# Fitting a Helical Minibinder to a MATH Domain

A surface that mixes hydrophobic side chains, charged groups and exposed backbone poses a chemical problem: a binder must cover the nonpolar parts without leaving polar groups stripped of both water and partners. The target here, a MATH domain-containing protein from Bilateria, presented such a surface, built from loops and short stretches of strand.

Target sequence: STNYTGVMTWIIQNYQRHKREAESGRVLSIYSQPFYTSRYGYKMCARIYPNGDGMGKGTHMSLFFVVMKGEYDALLPWPFRQKVTLMLLDQGVDRRHLSDTFRPDPTSSSFKQPTSDMNIASGCPLFVAHSVIKGSSYVKEDTIYIRIHVDTSDICDG

Starting minibinder, 89 residues: GLEEKKKILKQHLYDLDAELEAFKAGEGGTKEVKAALAAYVDYRKKEGVEPDKELVELMMRFVRKVIAETKNEKDKKDLKEVLDTLSKL

This is the structural model for those sequences.
């Protein structure tokens, strides 16, 4: 299918520092720059907890996306229902990227039309275990690559 | 298939996690938490999918932490009901 969806690749340098700051409780999470899913689409960003959040605290990297109050919200369908793929890129020769696809639950408060700057984050508190990260090539030169792909193929301009 | 149903059930548990985080932040209430739990329980029952006991234990650990941090007695009671429901899965 034609890819008119928002694809955002997020480069996070100084991974070990971010991990230590999360472990100490000083800075638990980091937000990506906002992006739009299309020219007149939803405004979104990613949020990562290097030492985990909720169910994953202390054992996993948690990875979330956030529906933000956007310029075109009045023209868009609500609740947000778009499939979101969350990825951690493998920097090794095999390029075996870790991915998980999230299908929004239309009854969740995370997906209502935003009334504040950001809705509640949603995604994967158990995205990847720290033990898996240690045994792989996701971290290279103290840097990780996160990718968010939002599928908008079913939005009403089709 | 069964693997797809297990993935959907896990997503419901992640939605519950999100509502608990919203509650902690003052951006949601225990009503939303209970609704997310109900969605998880209803899907499990409807589709006959066995819950992953390890994931349920991780969720229970998180709920216990939220209860300990909650001062409002009505909210604390609601969260204890959530914990009780999880413990019976």
């Amino acid at each position: 299918s034609t890819n008119y969806t928002g694809v955002m690749t997020w480069i996070i340098q100084n991974y070990q520092r971010h991990k230590r700051e999360a472990e100490s409780g000083r800075v638990l999470s980091i937000y990506s720059q906002p992006f739009y899913t299309s020219r007149y689409g939803y405004k979104m960003c990613a949020r990562i907890y290097p030492n985990g959040d909720g169910m994953g605290k202390g054992t996993h990297m948690s990875l979330f996306f956030v529906v933000m109050k956007g310029e075109y919200d009045a023209l868009l369908p609500w609740p947000f229902r778009q499939k979101v793929t969350l990825m951690l890129l493998d920097q090794g020769v095999d390029r075996r990227h870790l991915s998980d696809t999230f299908r929004p639950d239309p009854t969740s408060s995370s997906f209502k039309q935003p009334t504040s700057d950001m809705n509640i984050a949603s995604g994967c508190p158990l995205f990847v275990a720290h033990s898996v990260i240690k045994g792989s090539s996701y971290v290279k030169e103290d840097t990780i690559y996160i990718r968010i792909h939002v599928d908008t193929s079913d939005i009403c301009d089709g | 298939g069964l693997e797809e149903k297990k993935k959907i059930l896990k997503q419901h548990l992640y939605d519950l996690d999100a509502e608990l985080e919203a509650f902690k932040a003052g951006e949601g209430g225990t009503k939303e938490v209970k609704a997310a739990l109900a969605a998880y329980v209803d899907y499990r029952k409807k589709e006959g999918v066995e819950p992953d006991k390890e994931l349920v234990e991780l969720m229970m650990r998180f709920v216990r932490k939220v209860i300990a941090e909650t001062k409002n007695e009505k909210d604390k009671k609601d969260l204890k009901e959530v914990l009780d429901t999880l413990s019976k899965l």

Every structure described, and every gain, loss or lack of change in binding, was computed rather than measured. Each mutant was compared with its parent, the best design up to that point.

## Helix 1 and the surface beneath it

The K7R mutant was predicted to bind the target about as well as the parent. Lys7, early in the binder's first helix, had formed a salt bridge with target Asp100. Arginine instead hydrogen-bonded to the backbone of target Thr101, close to the like charge of Arg103. Meanwhile binder Lys10 paired with Asp100, and binder Phe62 settled against target Met55. The gains and losses may have cancelled, and Lys7 was retained.

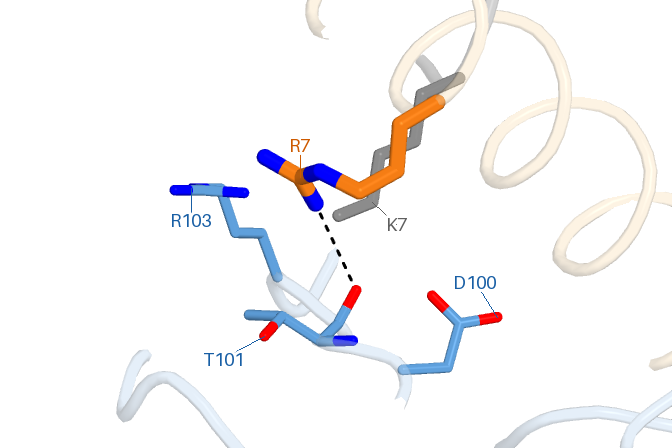
K7R beside target Asp100, Thr101 and Arg103, with the old side chain in gray, the new one in orange and target residues in blue. Dashes in these pictures mark polar contacts in a single prediction; the discussion ignores those that don't recur across predictions.

Computed binding strength for the Y14M mutant was lower than for the parent. Binder Tyr14 had rested against target Met55, Cys124, Pro125 and Leu126, a hydrophobic patch assembled from loops. Methionine reached only Met55 and Pro125. Elsewhere, binder Glu27 gained contact with target Ile120, but Glu19 lost a hydrogen bond to target Ser109. A slender, flexible chain probably covered the patch less well than a broad ring, and tyrosine stayed.

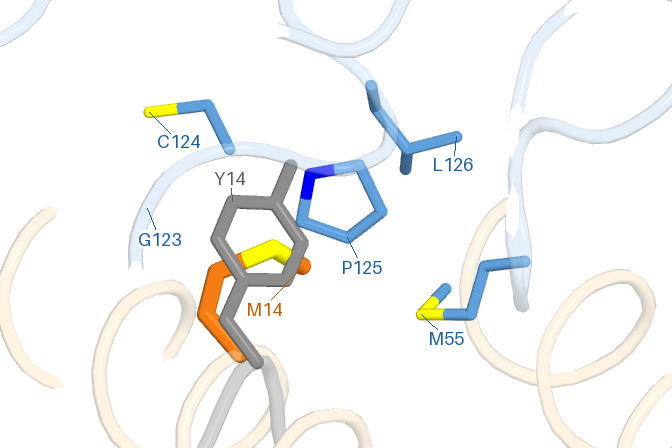
Y14M with target Met55 and the loop from Gly123 to Leu126.

With Q11N in place, the modelled binder engaged the target as well as the parent did. Both amides lay against Phe102 on a target strand, so this contact apparently tolerated a shorter side chain. Binder Lys10 gained a salt bridge to target Asp100, while binder Arg61 lost its hydrogen bond to the backbone of target Met55. The mutation was not kept.

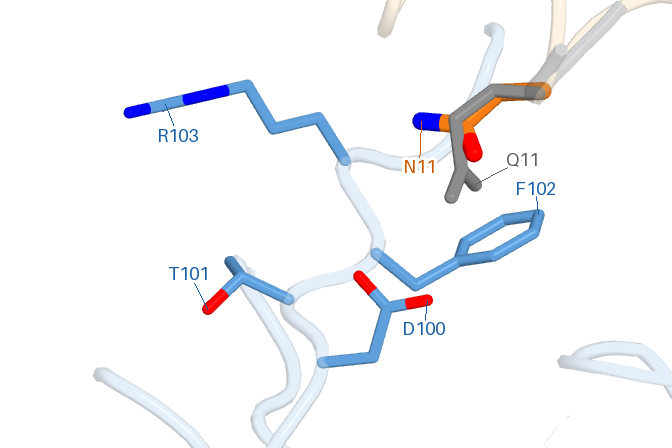
Q11N alongside target residues Asp100 to Arg103, including Phe102.

In a word, the prediction for D17V was worse, and by a wide margin. Binder Asp17, although near the like charge of target Asp53, had hydrogen-bonded to the backbone of Met55 and fitted against Met55 and Pro125. The mutant could not be placed reliably on the target, so its contacts were unknown. Valine's side chain cannot hydrogen-bond, and its branched shape suits helices poorly; either could have contributed. Asp17 remained.

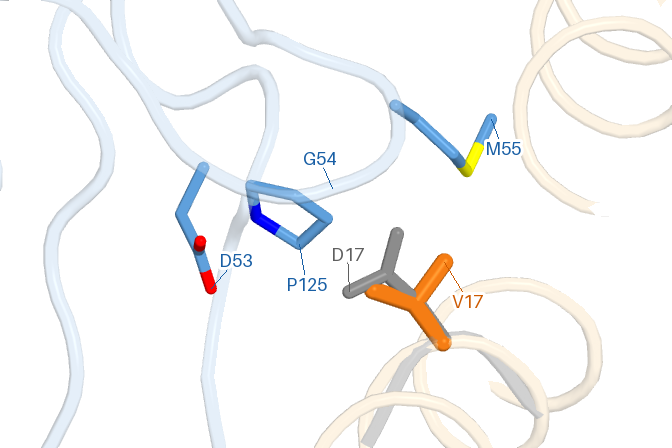
D17V laid onto the parent's pose, near target Asp53, Gly54, Met55 and Pro125.

The E19Q mutant looked, in the model, like neither a better nor a worse binder than the parent. Binder Glu19 had hydrogen-bonded to the backbone and side chain of target Ser109, whereas glutamine merely grazed Ser108, Ser109, Ser110 and Ile120. Polar contacts compete with water, which may explain why these seemed worth so little. The parent was unchanged.

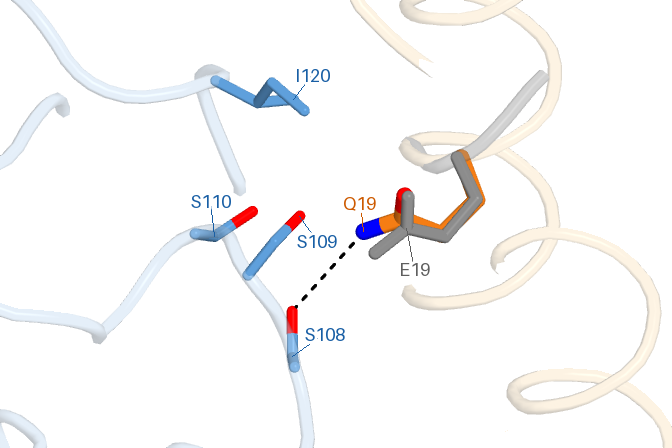
E19Q near target Ser108, Ser109, Ser110 and Ile120.

## Helix 3 and the Met55 loop

Following R61F, the binder was expected to hold the target less tightly. Arg61, in the binder's third helix, had hydrogen-bonded to the backbone of target Met55 and Lys57. No dependable bound arrangement emerged for the mutant, leaving the explanation tentative, but a phenyl ring has no donors to offer backbone carbonyls. Arginine was retained.

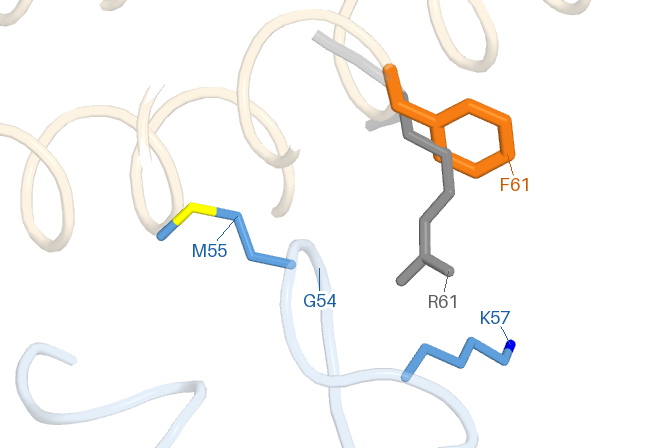
R61F beside target Gly54, Met55 and Lys57.

The L58D mutant was predicted to bind worse than the parent. Binder Leu58 had nestled against target Met55 and Leu126, and aspartate kept only the Met55 contact. Met55 also lost its packing with binder Leu13 and its backbone hydrogen bond from Arg61, although binder Lys10 gained the bridge to Asp100. Drawing a carboxylate out of water onto a nonpolar surface was probably costly, and Leu58 stayed.

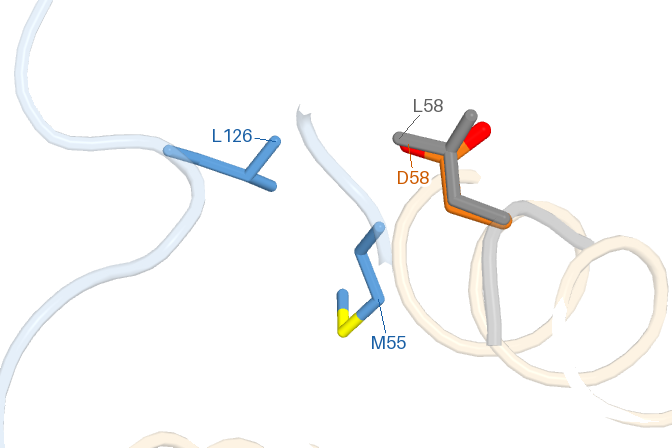
L58D with target Met55 and Leu126.

## Helix 2 and the Asp105 loop

Predicted binding strength for the A39K mutant was far higher than for the parent. Ala39, in the binder's second helix, had made no lasting contact with the target. Lysine spanned the gap, forming a salt bridge with target Asp105 and a hydrogen bond with Thr107. Because binder Asp15 also lay near Asp105, the new positive charge may have eased a repulsion as well. Binder Lys10 additionally paired with target Asp100, and Phe62 met target Met55, but those changes had accompanied K7R without benefit, pointing to the lysine's own contacts as the likely cause. This mutant became the parent.

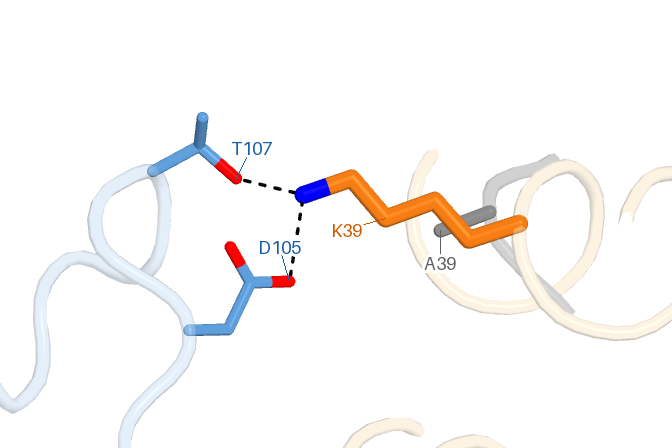
A39K with target Asp105 and Thr107.

## The flanks of helix 3

With L55E in place, the target was engaged better than by the parent, according to the prediction. In this parent, binder Leu55 only brushed target Met55 and Leu126. Glutamate packed against Leu126, while the bridge from binder Lys10 to Asp100 disappeared. Its methylene groups may have supplied the packing while its charge stayed in water, though the contacts did not fully explain the gain. L55E was carried forward with A39K.

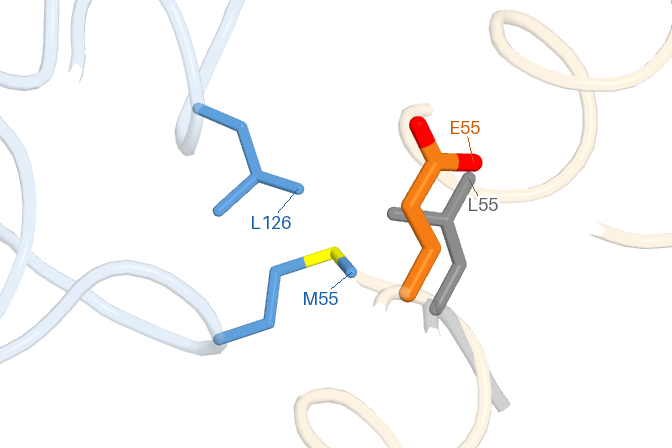
L55E on the binder, next to target Met55 and Leu126.

Summed up in a word, the computed effect of K65G was neutral. Binder Lys65 had sat near the like charge of target Lys57, and glycine made no persistent contact. Either repulsion between these flexible side chains was weak, or its relief was offset by glycine's tendency to loosen helices. Lys65 was kept.

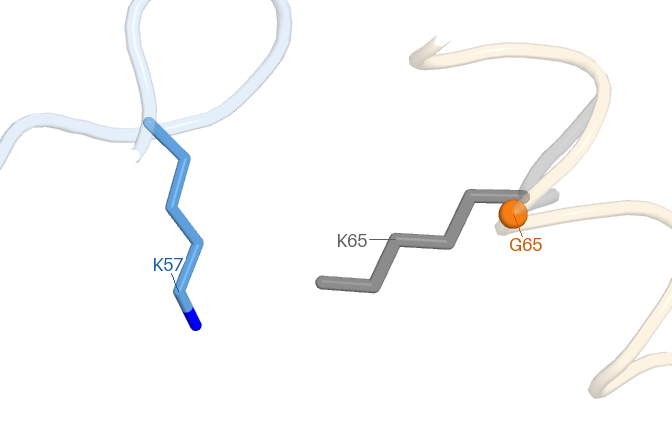
K65G near target Lys57.

## Helix 1 along the target's loops

The E21R mutant looked like a better binder than the parent in the calculations. Binder Glu21 had hydrogen-bonded to the backbone of target Gly54, but at the price of approaching the negative Asp53. Arginine instead lay against target Phe64 and hydrogen-bonded to the backbone of Ala121. No salt bridge to Asp53 appeared, so the benefit probably came from less repulsion together with the new contacts. A39K/L55E/E21R became the parent.

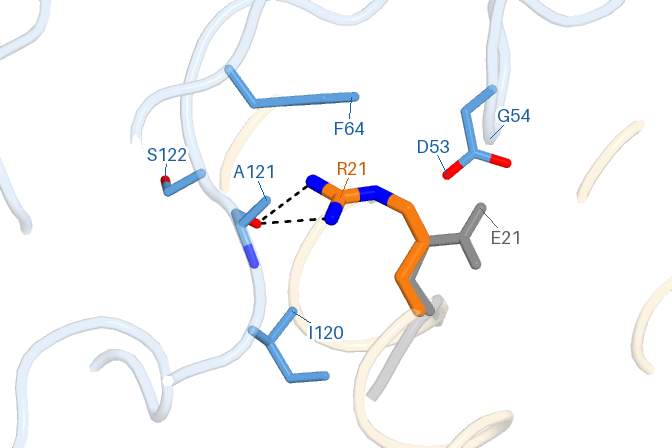
E21R among target Asp53, Gly54, Phe64, Ile120, Ala121 and Ser122.

Following Y14L, the binder was expected to grip the target far less tightly. Leucine preserved the tyrosine's contacts with target Cys124 and Pro125 and added Phe102, but gave up Met55 and Leu126. Like methionine earlier, it failed to reach Leu126, suggesting that hydrophobicity alone could not replace the ring's size and shape. Tyr14 stayed.

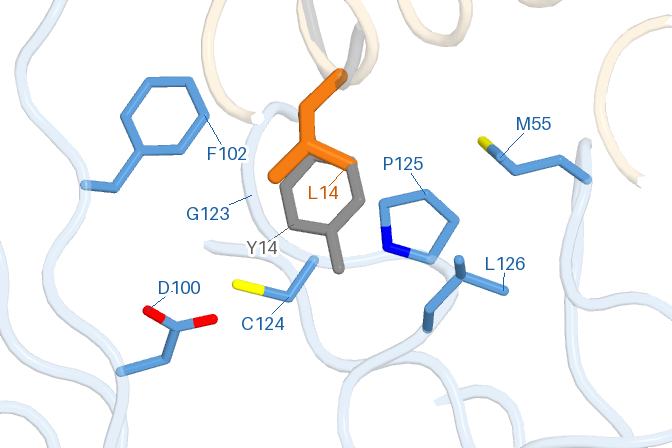
Y14L with target Met55, Asp100, Phe102 and Gly123 through Leu126.

The E19Q mutant, now made from the newer parent, was predicted to bind about equally well. Glutamine again gave up the hydrogen bonds to target Ser109, this time only skimming Ser108. The same outcome in both backgrounds suggested that these bonds added little. Glu19 was left in place.

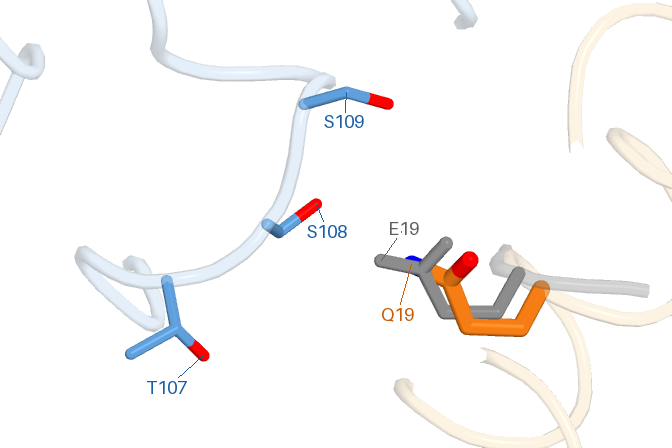
E19Q beside target Thr107, Ser108 and Ser109.

## The faces of helices 3 and 2

Modelled binding strength for the F62Y mutant seemed level with the parent. At this helix 3 position, either ring lay against target Gly54 and Met55. The added hydroxyl found no evident partner, and phenylalanine was retained.

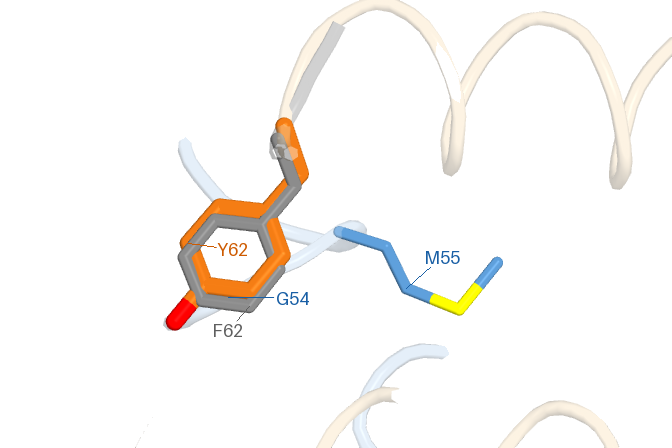
F62Y against target Gly54 and Met55.

With E32Q in place, the binder was predicted to engage the target as well as the parent did. Neither side chain at this helix 2 position stayed in touch with the target, so removing the charge presumably mattered little. The mutation was not adopted.

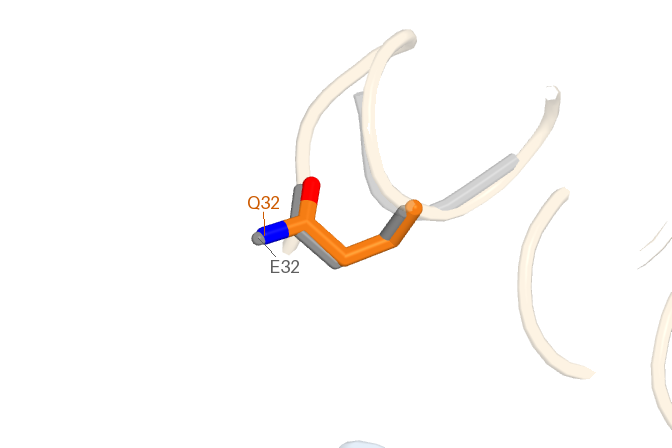
E32Q, with no target residue close enough to be drawn.

## The whole interface

The best design of the series was E21R/A39K/L55E. It was predicted to bind far better than the starting design, and its interface was modelled with confidence.

Final sequence: GLEEKKKILKQHLYDLDAELRAFKAGEGGTKEVKAALAKYVDYRKKEGVEPDKEEVELMMRFVRKVIAETKNEKDKKDLKEVLDTLSKL

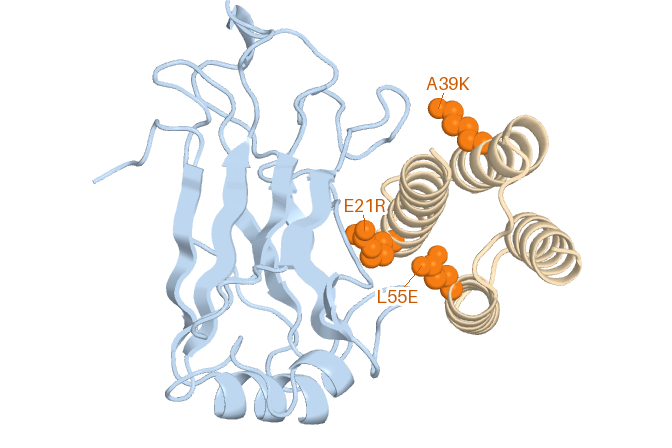
The final complex, with the target in pale blue, the binder in pale orange and the E21R/A39K/L55E side chains as orange spheres.

The predictions favored a nonpolar center around target Met55, Pro125 and Leu126, covered by tyrosine at binder position 14 and leucine at 58, with either phenylalanine or tyrosine at 62. Beside it, they favored side chains able to hydrogen-bond to target backbone, namely Asp17 and Arg61. Farther out, they preferred lysine at 39 facing target Asp105, arginine at 21 against target Phe64, and glutamate over leucine at 55. Binder positions 7, 11, 19, 32 and 65 tolerated the substitutions tried without gaining from them.

The changes to avoid, by the same predictions, were replacing the ring at 14 with a nonaromatic chain, putting aspartate at 58, and trading the backbone-binding groups at 17 or 61 for hydrophobic ones.